# Changing a minibinder against an inovirus-type Gp2 protein

The target was the inovirus-type Gp2 protein from Alteromonadales.

Target sequence: MSKYSTTSEYIIVDKEIWSINAGYSNAGYPLAIYTKPMKAIINQLNAMTKQYSRVLVVRFDLHLEEHTGNNEQLSKFIKLFFKRLRARYKLNDIGYAWCREHERSKQQHYHMAIFIEGRKIRTPFSLWEMIQDAWWFVQGGHMTMIPYRMVKRDDFQSRQDAIYHLSYLAKTRGKGYRPMQTKDYSNSRLK

Starting binder sequence: SDEDVRFFDRVLDRFMRNFNYFLGTLDGEQFRLQKEYFDRIYALDDELEALPDDARREADRLKRRAQEALDEIEAYFDRYGRWLERNGL

Structure prediction before any mutation:
């Protein structure tokens, strides 16, 4: 049907098979995952695990108090937060992915993940404080902490668990409420 | 050694699973408690990494202290989890 989404429980990237969490609606229908964003997420995590034996996957939501037709505050947040993060921990590569979600309720928000070297930063505790501070500074709103993962390069289950967790960012539900020229998702471009 | 690295990986994985399980229910003091224990376990891991390869007695002591810290925080959250259950939370 649609070459842009799948209800499959699996996706193939670079000859590797990954279990993904499309989930089900309240009525029991299988939900869909956008394949292009999902593959991009997996590619960015794989780029990090290619470089580092440990990759910390930090998940969080950014709530925007006032709906906008653009992603300018998120762009300011990313620039500010990554500058602070690189300065504090002397990081080289930072992977990320985000999606914009708007339910028929009032609040718009972003689901975001960052992928960072897990030997330099082994827990998300100070990162969540830095995220909230940066999101406030750009006048975005509040942040919600989401369960994190530590990916170990040579531990397939840790990689699979992280990919399954990250599938939420690629779900089709709640997307498409944007002006024509505004993205619903994006990711880093690490190779 | 590789064995020491795998030991701390397992300790930190169990800590992570416990933390993630309770994340939505933590108050500020419980969040700080989780951070305190995590910092203790990481300090022990850092100390272990700084040891000479042949300091086996000291490495075993650090691993025991890390396991004790994990056991303490898991025991606390086992009690908290039962309290949540009894109170319909």
């Amino acid at each position: 049907m649609s070459k842009y989404s799948t209800t499959s429980e699996y996706i193939i990237v670079d000859k590797e098979i990954w279990s993904i969490n499309a989930g089900y609606s309240n009525a029991g229908y299988p939900l869909a995952i956008y394949t292009k964003p999902m593959k991009a997420i997996i590619n960015q995590l794989n780029a990090m695990t290619k470089q580092y034996s440990r990759v910390l996957v930090v998940r969080f939501d950014l709530h925007l108090e006032e709906h906008t037709g653009n992603n300018e505050q998120l762009s300011k947040f990313i620039k500010l937060f990554f500058k602070r993060l690189r300065a504090r921990y002397k990081l080289n590569d930072i992977g990320y992915a985000w999606c914009r979600e708007h339910e028929r309720s009032k609040q718009q928000h972003y689901h975001m993940a960052i992928f960072i070297e897990g030997r330099k930063i082994r827990t998300p505790f100070s990162l969540w404080e830095m995220i909230q501070d940066a999101w406030w500074f750009v006048q975005g709103g509040h942040m919600t902490m989401i369960p994190y993962r530590m990916v170990k390069r040579d531990d397939f289950q840790s990689r699979q668990d992280a990919i399954y967790h990250l599938s939420y960012l690629a779900k089709t539900r709640g997307k498409g409420y944007r002006p024509m020229q505004t993205k619903d998702y994006s990711n880093s471009r690490l190779k | 050694s590789d064995e020491d690295v795998r030991f701390f990986d397992r300790v930190l994985d169990r800590f992570m699973r416990n933390f993630n399980y309770f994340l939505g229910t933590l108050d500020g003091e419980q969040f700080r408690l989780q951070k305190e224990y995590f910092d203790r376990i990481y300090a022990l891991d850092d100390e272990l990494e700084a040891l000479p390869d042949d300091a086996r007695r000291e490495a075993d002591r650090l691993k025991r202290r890390a396991q004790e810290a994990l056991d303490e925080i898991e025991a606390y959250f086992d009690r908290y989890g039962r309290w949540l259950e009894r109170n319909g939370l």

All structures and outcomes described here came from computation, and none was measured in an experiment.

1. The first round made two changes to the binder, V5K/Y42F. V5, on helix 1, only grazed the target's R54, while Y42, on helix 2, lay against the target's R122 and T123. The variant scored below the starting design and was dropped. K5 found no lasting partner, and F42 kept R122 but lost T123. Elsewhere, binder F19 picked up target P124, and binder F31 lost target M145. A lysine near an arginine may have been unwelcome, or the tyrosine hydroxyl may have mattered.

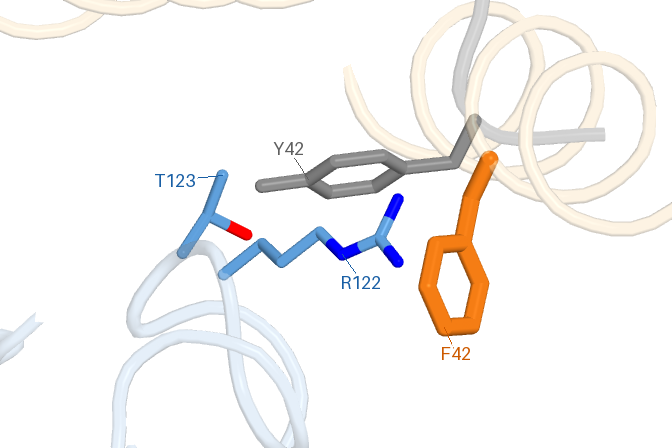
Y42F beside target R122 and T123, with the old side chain in gray, the new one in orange and the target's residues in blue. Only one of the repeated predictions is pictured each time, with dashes for its possible hydrogen bonds; a bond that most other predictions lack is treated as absent in the text.

2. Next came L23E/Y42Q, again on the starting design. The binder's L23, on helix 1, nestled against target M145, I146 and P147, and its Y42 against target R122 and T123. By the model, this pair was far less likely to bind. The variant could not be placed reliably on the target, leaving no new contacts to read. Putting a charge against three nonpolar residues is a plausible cause, though losing the ring at position 42 may also have hurt.

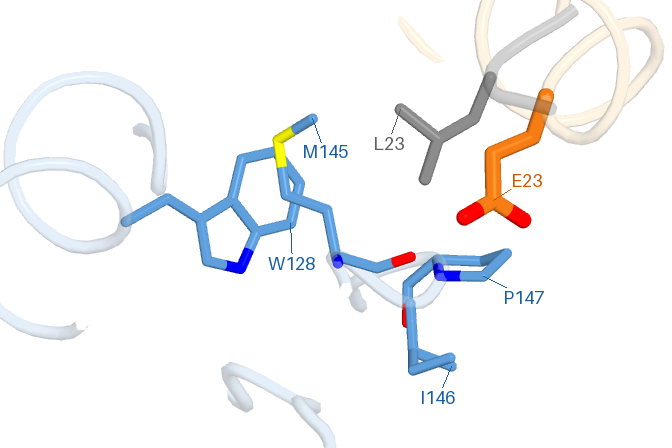
L23E, overlaid on the earlier design's pose, with target W128, M145, I146 and P147.

3. D45Y replaced an aspartate on the binder's helix 2 that formed a salt bridge with target R122. The change was predicted to be helpful, and the variant became the best design so far. Y45 only brushed target R54, so the contacts do not explain the gain. The old bridge may have been dispensable because binder D46 also paired with R122.

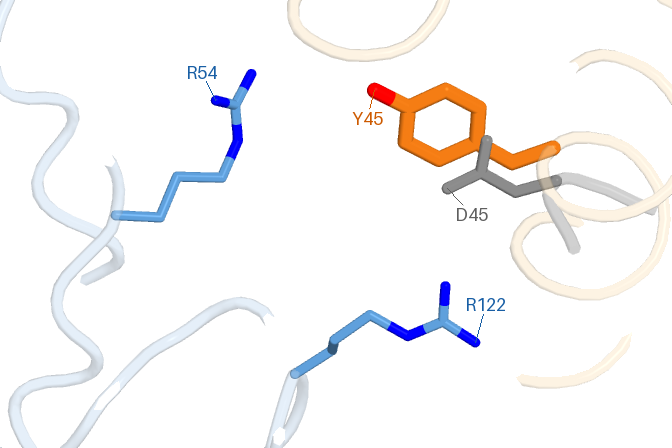
D45Y with target R54 and R122.

4. With D45Y carried forward, F31D changed a helix 2 phenylalanine that touched the target's F125, W128 and M145. The result was expected to be a much weaker binder and was discarded. No dependable arrangement of the complex emerged. Aspartate is short and charged, and it probably could neither cover this oily patch nor afford to shed its water there.

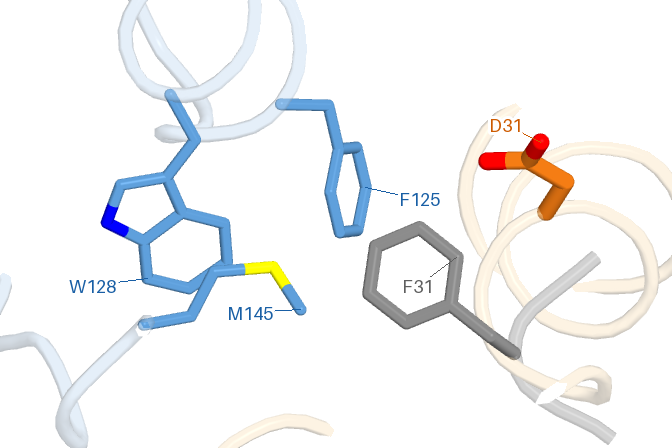
F31D, overlaid on the earlier pose, with target F125, W128 and M145.

5. F38N/D46K altered two more positions on helix 2. Binder F38 rested on target T123 and F125, and binder D46 made a salt bridge with target R122. This variant scored far below the best design so far, and its position on the target was uncertain. Asparagine removed an aromatic surface, while lysine put a positive charge where an acid had faced an arginine. Either could account for the loss.

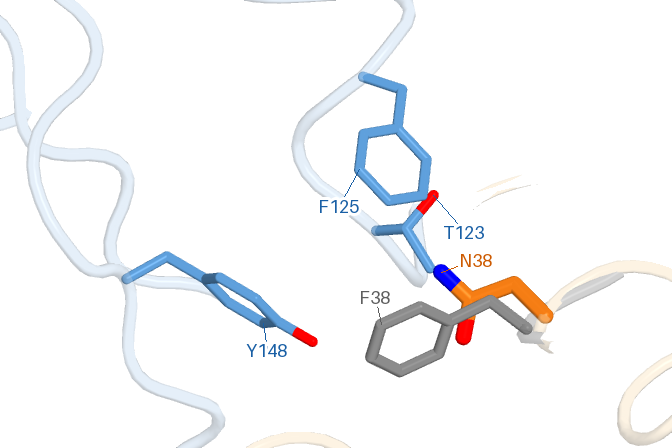
F38N, overlaid on the earlier pose, with target T123, F125 and Y148.

6. On helix 1, N20L replaced an asparagine that touched target P147 and hydrogen bonded to the backbone of target Y148. The change was predicted to be very harmful. No trustworthy complex was obtained. Leucine is similar in size but its side chain cannot form hydrogen bonds, which suggests that the link to the target's backbone was important.

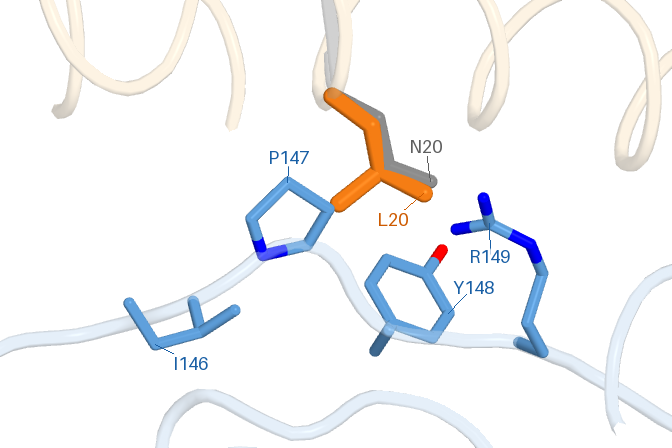
N20L, overlaid on the earlier pose, with target I146, P147, Y148 and R149.

7. E49W put tryptophan in place of a helix 2 glutamate that, in the best design so far, formed a salt bridge with target R119. The model rated the variant much less likely to bind and gave it no clear placement. Loss of the charge pair is a likely reason, and the bulky ring may have been hard to accommodate as well.

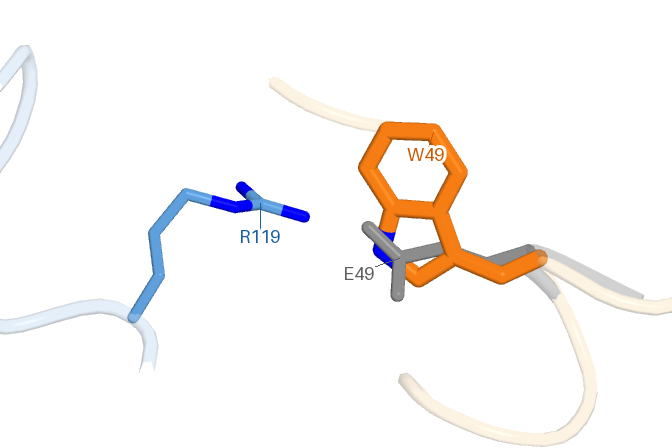
E49W, overlaid on the earlier pose, with target R119.

8. K35Q changed a helix 2 lysine that lay along target F125. It scored far below the best design so far, which still carried only D45Y. The model did not settle on a way for it to bind. Glutamine is shorter and neutral, so it may have offered less to F125 while giving up a positive charge in the neighborhood of target E129.

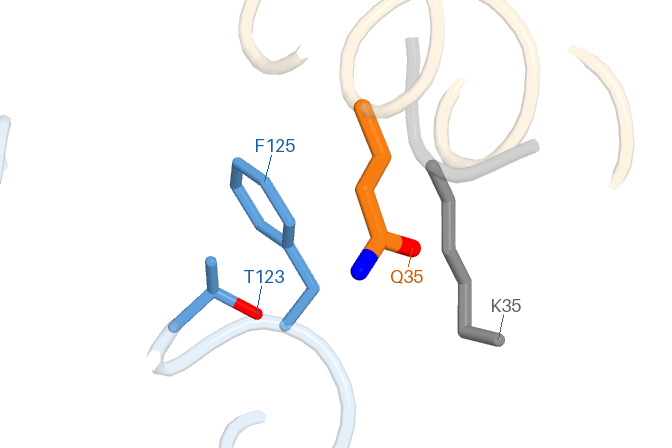
K35Q with target T123 and F125.

9. K35R exchanged the same lysine, with its contact to target F125, for arginine. This variant was expected to be a stronger binder, and D45Y/K35R became the best design so far. R35 kept the contact with F125 and added a salt bridge to target E129. Arginine's longer reach and broad charged tip probably let it serve the ring and the acid together.

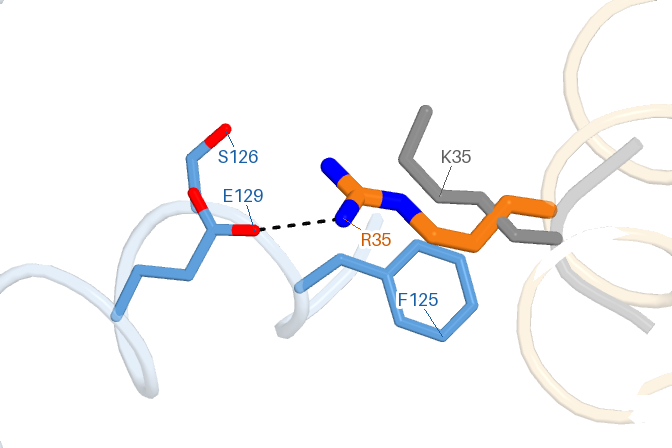
K35R with target F125, S126 and E129.

10. R35Y/Y42Q replaced the new arginine, which engaged target F125 and E129, and the binder tyrosine that leaned on target R122 and T123. Together the changes were predicted to be very harmful, and neither was kept. The resulting complex was too uncertain to interpret. Tyrosine cannot form the salt bridge to E129, but Y42Q, also present in round 2 and never tried alone, may share the blame.

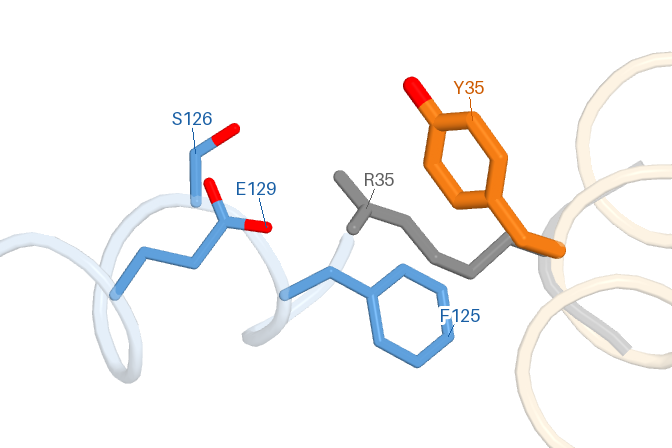
R35Y, overlaid on the earlier pose, with target F125, S126 and E129.

11. F19V changed a helix 1 phenylalanine that sat among the target's aromatic F125, W128 and Y148. A much weaker binder was expected. V19 reached only F125, and the binder shifted on the target, with its D13 no longer close to target D155. Valine was probably too small to span the cluster of rings, and any relief from separating the two acids did not make up for it.

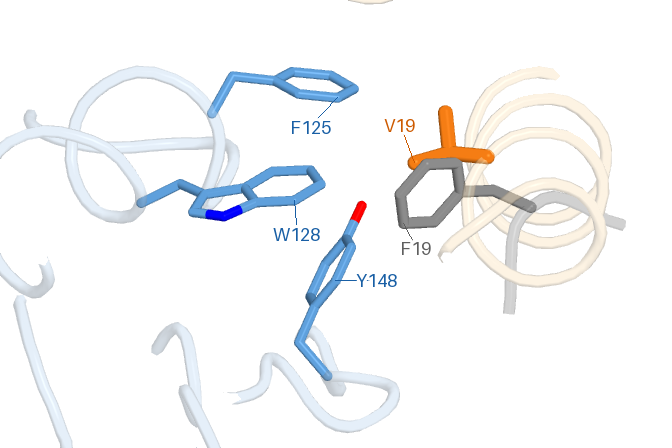
F19V with target F125, W128 and Y148.

12. D13W replaced a helix 1 aspartate with mixed surroundings: it made a salt bridge with target K152 but also sat near the negative charge of target D155. The variant scored far below the best design so far. Its contacts could not be established, but the lost bridge, the added bulk or both could be responsible.

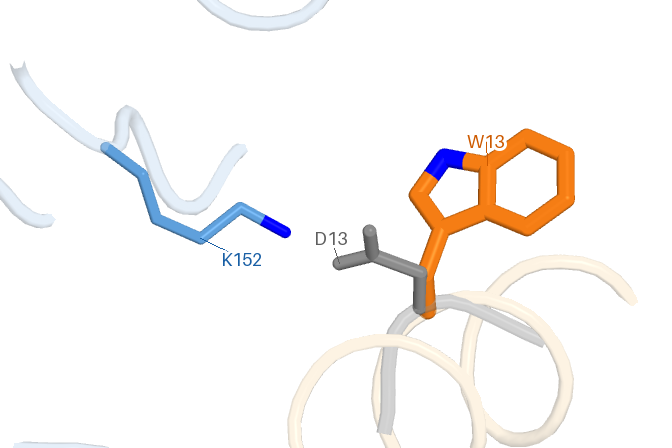
D13W, overlaid on the earlier pose, with target K152.

13. D13N swapped that same aspartate, the partner of target K152, for a neutral residue of nearly identical shape. This too was far less likely to bind, by the model, and no convincing complex formed. Because size hardly changed, the two rounds at this position point to charge. Attraction to K152 apparently outweighed repulsion from D155.

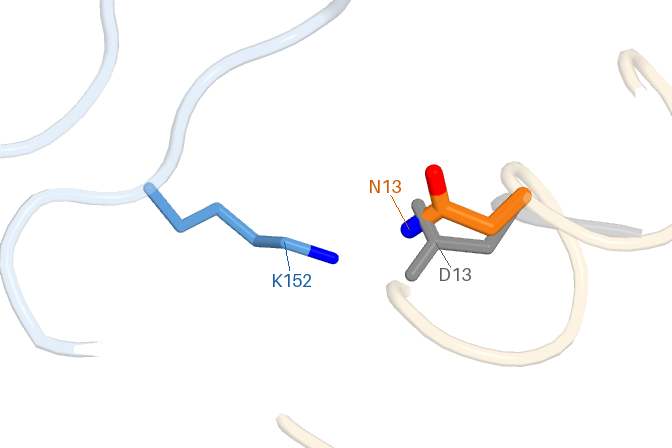
D13N, overlaid on the earlier pose, with target K152.

14. F19W returned to the binder phenylalanine that met target F125, W128 and Y148, this time with a larger aromatic side chain. It was predicted to be very harmful, and the binder's placement became unreliable. Taken with F19V, this suggests a site that fits phenylalanine closely, with tryptophan too large or poorly shaped for it.

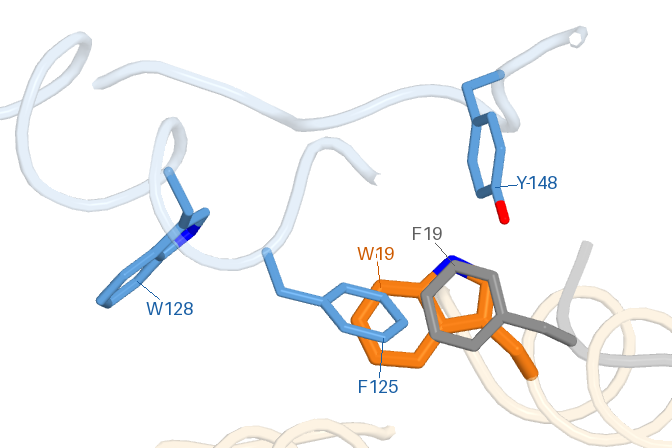
F19W with target F125, W128 and Y148.

15. M16E/F31M made one change on each of the binder's first two helices. M16 lay against target Y148 and R149, and F31 against target F125, W128 and M145. The pair scored above the best design so far and was kept. E16 held both old contacts and added a hydrogen bond to the backbone of target M150. M31 retained F125 and M145 but lost W128, and binder R35 gained a hydrogen bond to target S126. The new hydrogen bonds may explain the gain, with methionine preserving nonpolar cover that aspartate could not in round 4. Neither change was tried alone, so neither can take the credit.

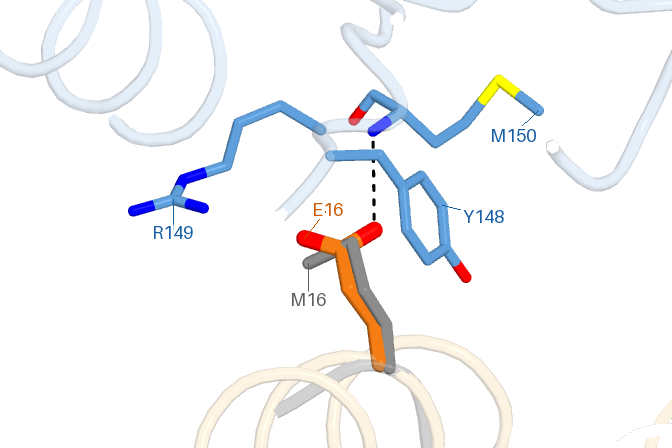
M16E with target Y148, R149 and M150.

The best design overall carried M16E/F31M/K35R/D45Y and scored far above the starting design.

Final binder sequence: SDEDVRFFDRVLDRFERNFNYFLGTLDGEQMRLQREYFDRIYALYDELEALPDDARREADRLKRRAQEALDEIEAYFDRYGRWLERNGL

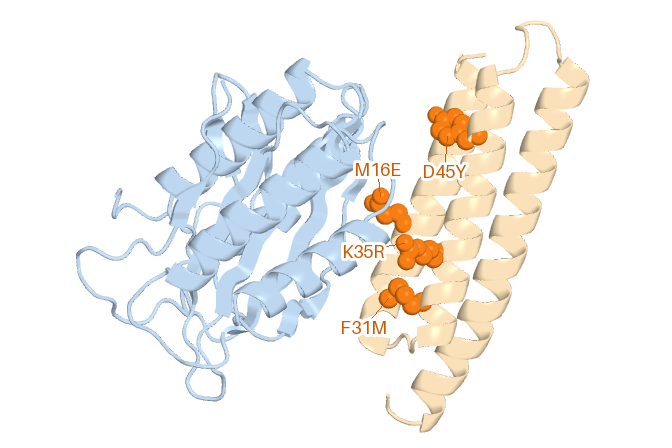
The whole final complex, with the target in pale blue, the binder in pale orange and the side chains that differ from the start as orange spheres.

For this target, the predictions favored a nonpolar center made of binder F19, L23, M31 and F38, covering target F125, W128 and the stretch from M145 to Y148. Position 19 did best with phenylalanine, ahead of both a smaller and a larger side chain. Position 31 accepted methionine alongside M16E, but did not tolerate aspartate.

Around that center, they favored polar side chains with specific partners. Binder N20 and E16 hydrogen bonded to the target's backbone at Y148 and M150. The binder's acids D9, D13, D46 and E49 paired with target R54, K152, R122 and R119, respectively, although D9 was never varied. Arginine was preferred at binder position 35, where it reached target F125, S126 and E129. Binder Y42 covered target R122 and T123, and every variant that replaced it scored lower, though always with a second change.

The predictions argued against putting charge into the nonpolar center, resizing F19, removing the hydrogen bond of N20, or neutralizing binder positions 13, 35 and 49. Not every salt bridge was needed, however: at binder position 45, tyrosine was favored over an aspartate that made one.